Engineer: The target is a carbon monoxide dehydrogenase from Chloroflexota, possibly just one domain of it, and the binder is a nanobody.

Target sequence: MILKDSFTVDAPLEDVWAFLQDIPRLSACIPGIEEVEEIEPDVYRGVMKVKVGPLSAKFSGQVKVLERVAPERLVALVEGEDHSSASSAKATFKGVLTREKNGTRLEYETDVSMRGRLAQFGFAVIRGTAKKMTGIFAKNMQEALKS

Starting nanobody: EVQLVESGGGLVQPGGSLRLSCAASGRTSSLYNMAWFRQAPGQEREFVAGIIVGSGRTLYADSVRGRFTNSRDNSKNTLYLQMNSLRAEDTAVYYCAASSRLSLSRLGKLDGYSYWGQGTLVTVSS

Where is the site?

Analyst: It spans the target's helical residues I23, P24, R25, S27 and A28, loop residue I33, and strand residues E34 to E37 and Y44. Numbering is sequential along each chain, not an antibody scheme. All structures and binding outcomes here are computed, not measured.

Engineer: Binder S30 in CDR1 grazes target P24. L102 in CDR3 lies against target E34, E35 and V36, with a backbone hydrogen bond to V36. Does S30T+L102N gain affinity?

Analyst: No, predicted affinity falls sharply, and no reliable pose emerges. Polar asparagine may be a poor substitute for leucine's packing, but this pair cannot separate the two mutations.

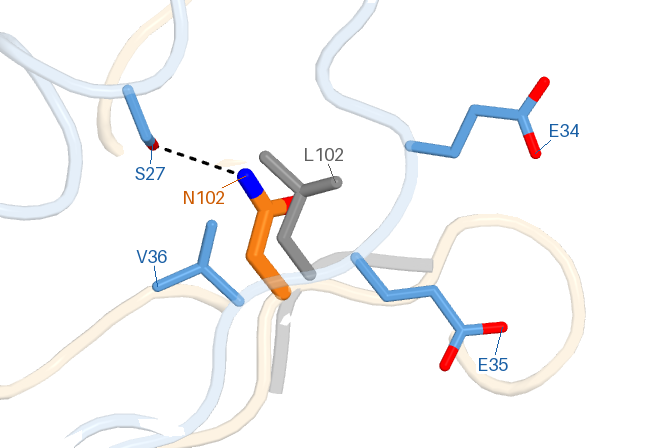
L102N near target S27, E34, E35 and V36, with the old side chain gray, the new one orange and target residues blue. Dashes in these pictures mark polar contacts in a single prediction; a bond that most other predictions lack is treated as absent in the text.

Engineer: Binder G54 in CDR2 brushes target P24, R25 and A28. Could G54H boost binding?

Analyst: No, it likely weakens binding greatly. The model cannot place this variant confidently, perhaps because a ring finds no room so near the helix.

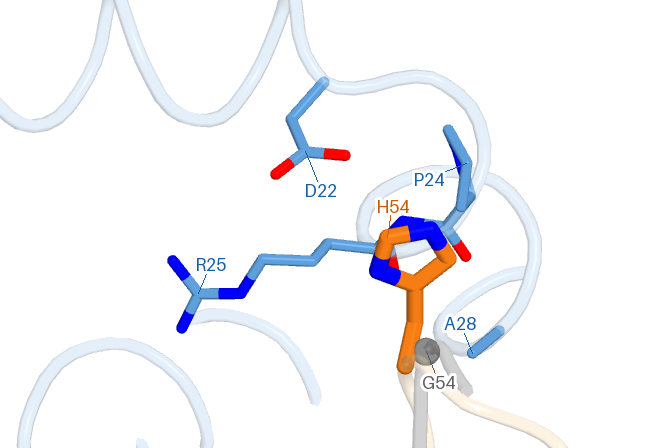
G54H laid onto the parent's pose, near target D22, P24, R25 and A28.

Engineer: Next door, binder S55 just reaches target A28. Is my colleague right that S55N binds more poorly than the parent sequence?

Analyst: No, it is predicted to bind more strongly. N55 rests against A28, while binder L102 trades contact with target E34 for I33. The longer side chain plausibly closes a gap. S55N joins the parent sequence.

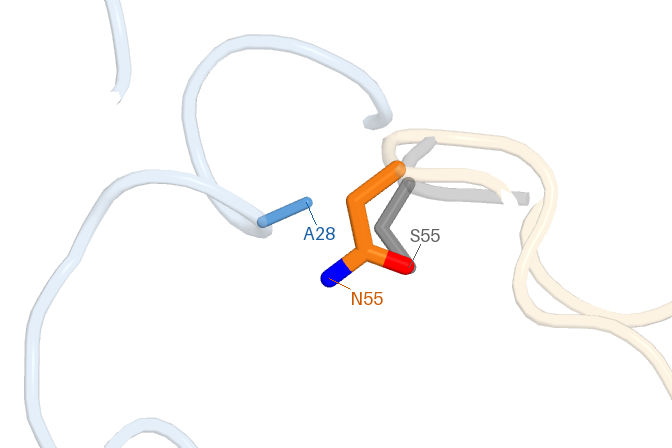
S55N beside target A28.

Engineer: In CDR1, binder S29 skims target D22 and P24, and Y32 sits against I23, P24 and V36. Would S29L+Y32F make the binder better?

Analyst: Probably not; it looks far worse, with no dependable pose. Either the added bulk at 29 or the missing tyrosine hydroxyl could be responsible.

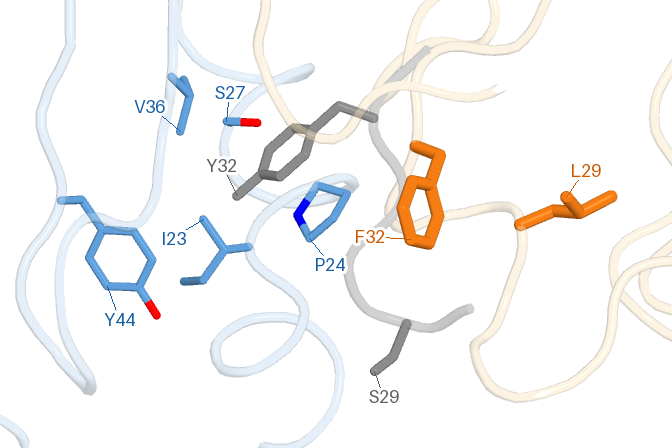
S29L+Y32F laid onto the parent's pose, near target I23, P24, S27, V36 and Y44.

Engineer: Binder G108 in CDR3 has no lasting target contact. True or false: G108S would favor binding.

Analyst: False; predicted binding is about the same. Serine also stays clear of the target, and the parent sequence keeps glycine.

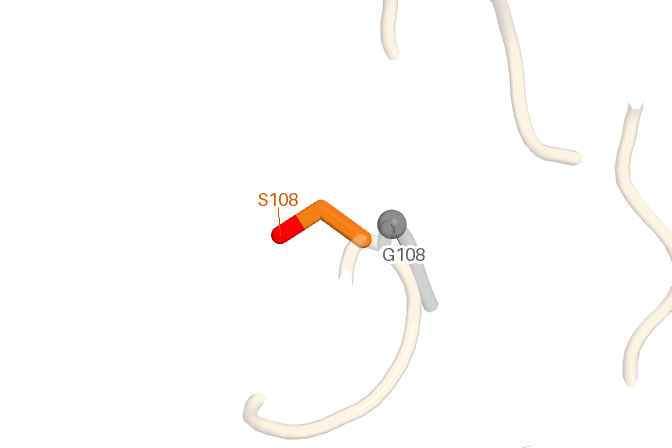
G108S, with no target residue close enough to draw.

Engineer: Back to binder G54, lightly touching target P24, R25 and A28. Does G54A bind less or more tightly than the parent sequence?

Analyst: Less tightly, by prediction. A54 still brushes R25 and A28, but the pose shifts. Binder Y32 leaves target I23 and V36 for D22 and R25, hydrogen bonding to D22, and L102 loses I33. Even a methyl group may be too much here, or the loop may need glycine's flexibility.

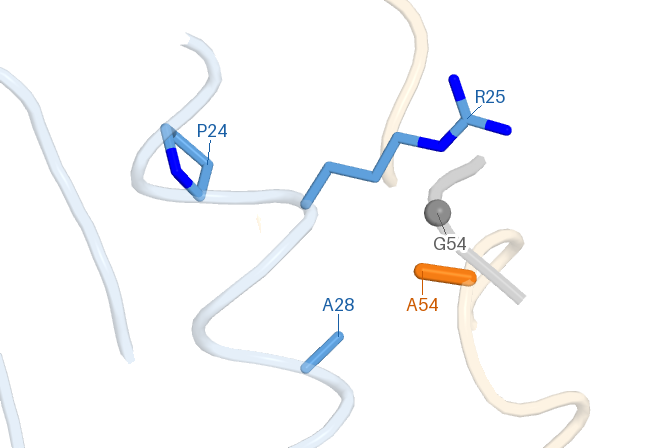
G54A near target P24, R25 and A28.

Engineer: Binder L104 in CDR3 leans on target E34, and their backbones hydrogen bond. Is L104S a gain-of-affinity mutation?

Analyst: No, modelled affinity drops steeply. The backbone bond survives, but the packing on E34 goes, and binder L102 moves from I33 to E34. Leucine probably covers the nonpolar stem of the glutamate, which serine is too short to do.

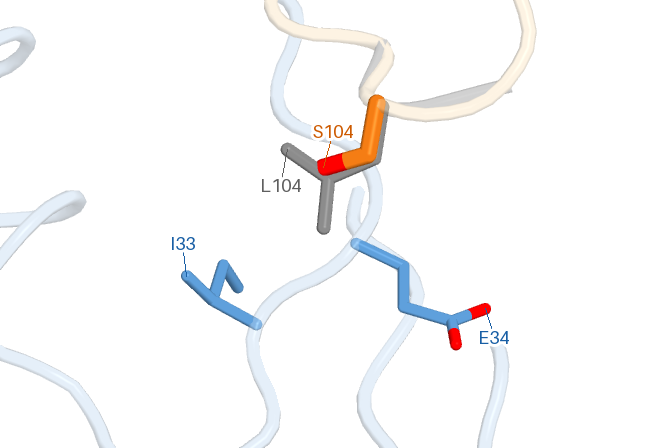
L104S beside target I33 and E34.

Engineer: Binder L110 and S114, both in CDR3, make no steady target contact. Could L110E+S114N boost binding?

Analyst: Yes, it likely does. Neither new residue engages the target, though binder L102 regains E34. The contacts do not really explain the gain, and neither mutation can take sole credit. Both enter the parent sequence.

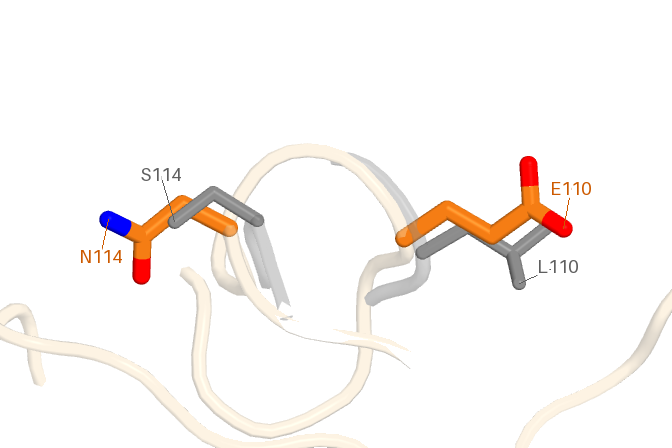
L110E+S114N, with no target residue close enough to draw.

Engineer: Binder L102 now nestles against target I33, E34 and V36, still backbone-bonded to V36. My colleague thinks L102N alone binds more poorly. Is that true?

Analyst: Yes, predicted binding is far weaker, with no convincing pose. So L102N is damaging without S30T. Asparagine is near leucine in size, which suggests that this spot needs a nonpolar side chain.

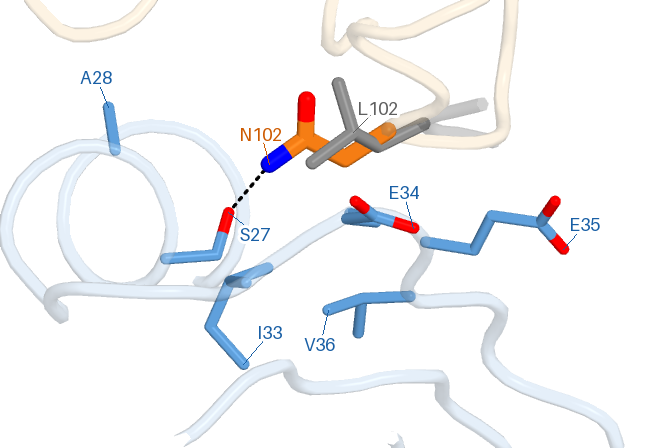
L102N near target S27, A28, I33, E34, E35 and V36.

Engineer: Would L102I, at that same contact with target I33, E34 and V36, make the binder better?

Analyst: Probably not; it looks much worse, and the model settles on no pose. Hydrophobicity alone seems insufficient. Isoleucine branches closer to the backbone and may not fit where leucine does.

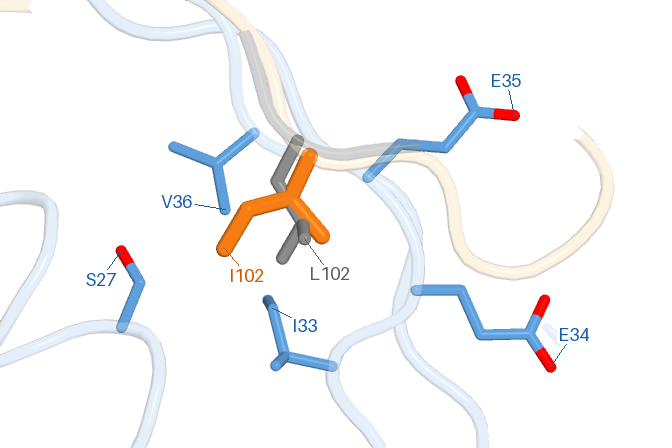
L102I near target S27, I33, E34, E35 and V36.

Engineer: True or false: L102W, replacing that leucine against target I33, E34 and V36, would favor binding.

Analyst: False; it is expected to disfavor binding strongly. W102 keeps the V36 backbone bond, lies along E34, E35 and V36, and adds a hydrogen bond to the E34 backbone, but loses I33. The extra bond apparently cannot compensate for a poorer fit.

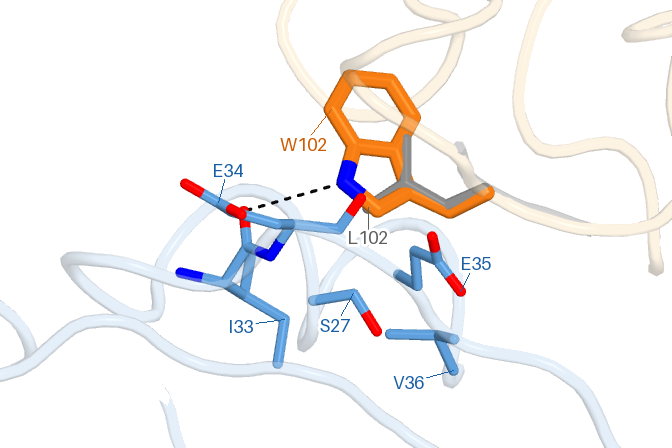
L102W near target S27, I33, E34, E35 and V36.

Engineer: Binder L104 has its side-chain and backbone contacts with target E34. Does L104K bind less or more tightly?

Analyst: Less tightly, in the prediction. K104 retains the backbone bond but turns to target I33, touching it and hydrogen bonding to its backbone. No salt bridge to E34 appears, and both 104 and binder L102 stop packing on it. As with serine, losing leucine's cover on E34 may be the cost.

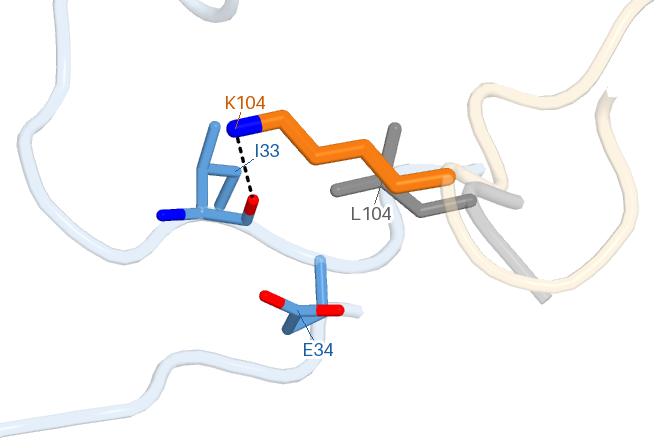
L104K beside target I33 and E34.

Engineer: Does L102Y gain affinity over the leucine resting on target I33, E34 and V36?

Analyst: No, computed affinity is far lower, and the pose is uncertain. Taken with asparagine, isoleucine and tryptophan, this suggests that leucine's shape matters as well as its nonpolar character.

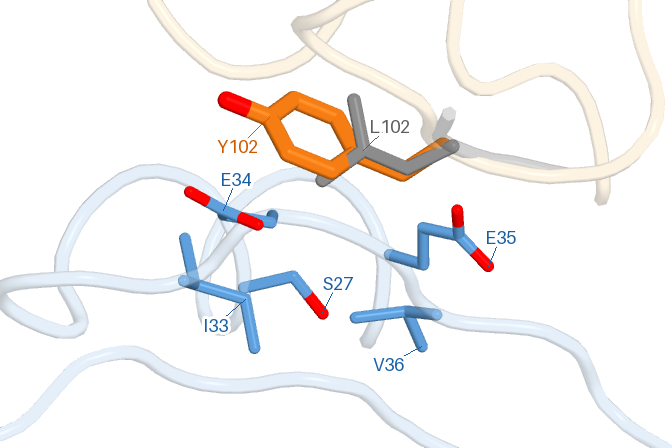
L102Y near target S27, I33, E34, E35 and V36.

Engineer: Binder S29 only skims target D22 and P24. Could S29G boost binding?

Analyst: No, binding likely stays level. Glycine makes the same faint contacts, so the serine side chain seems to contribute little. The parent sequence stays as it is.

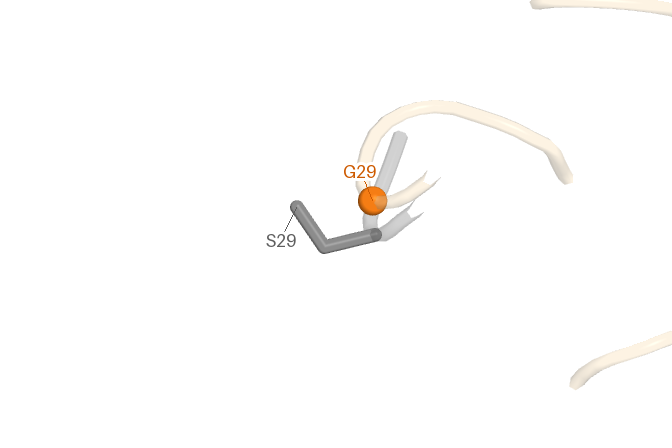
S29G, with no target residue close enough to draw.

Engineer: Binder R101 in CDR3 lies against target E37. My colleague expects R101E to bind more poorly. Do you agree?

Analyst: Yes, predicted binding is much poorer. E101 still touches E37, but now two negative charges sit close together and presumably repel.

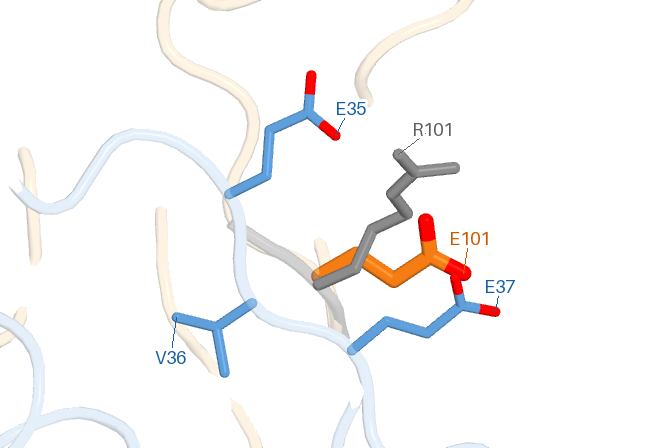
R101E near target E35, V36 and E37.

Engineer: With binder G54 grazing target P24, R25 and A28, and R101 against E37, would G54F+R101Y make the binder better?

Analyst: Probably not; it looks far worse and yields no trustworthy pose. Crowding at 54 would fit the histidine and alanine results, but the positive charge at 101 is also gone, so the cause is not isolated.

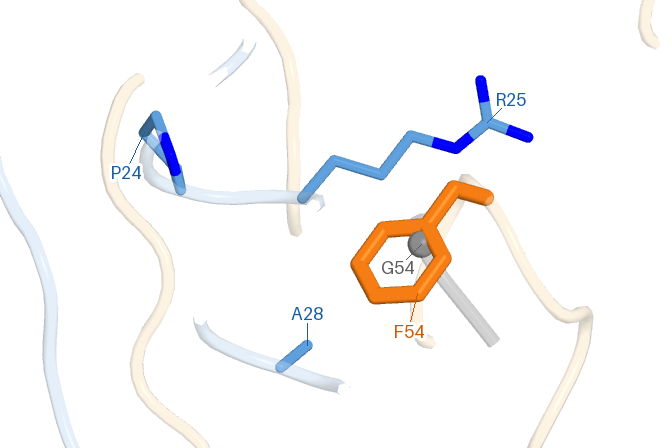
G54F near target P24, R25 and A28.

Engineer: Binder N33 in CDR1 has no persistent target contact. True or false: N33Q would favor binding.

Analyst: True, by prediction. Q33 also makes no steady contact, and binder L102 lets go of target E34, so the contacts leave the gain unexplained. N33Q is carried forward.

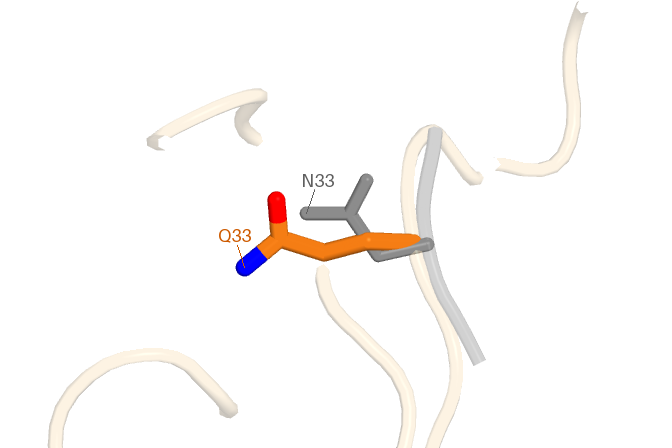
N33Q, with no target residue close enough to draw.

Engineer: Which design is best overall?

Analyst: The one carrying N33Q+S55N+L110E+S114N. Its modelled interface is confident, and it is predicted to bind far better than the start.

Final sequence: EVQLVESGGGLVQPGGSLRLSCAASGRTSSLYQMAWFRQAPGQEREFVAGIIVGNGRTLYADSVRGRFTNSRDNSKNTLYLQMNSLRAEDTAVYYCAASSRLSLSRLGKEDGYNYWGQGTLVTVSS

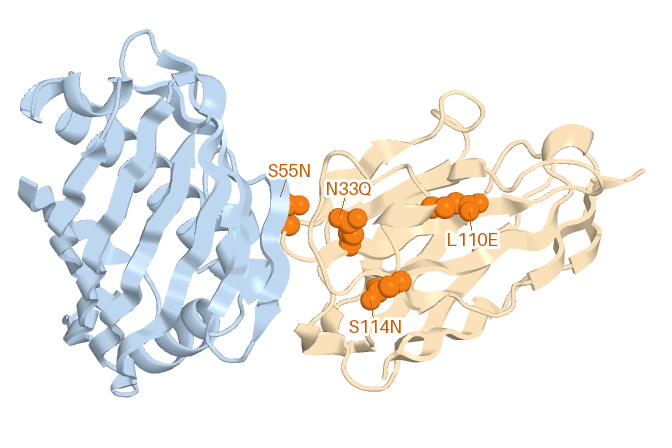
The final complex, with the target pale blue, the binder pale orange and side chains that differ from the start as orange spheres.

Engineer: What does this target want from a binder?

Analyst: The predictions favor a CDR3 that hydrogen bonds, backbone to backbone, with the target strand at E34 and V36. They favor leucine at binder 102 against target I33 and V36, leucine at 104 over E34, and arginine at 101, which forms a salt bridge with E37 in the final model.

Toward the helix, they favor glycine at binder 54 and asparagine at 55 against target A28. Binder Y32 rests on target I23, P24 and V36, though it is never changed alone. Q33 and the E110 and N114 pair appear to help without steady target contact.

The changes they disfavor are adding a side chain at 54, placing a negative charge at 101, and giving up either leucine, even for a new hydrogen bond.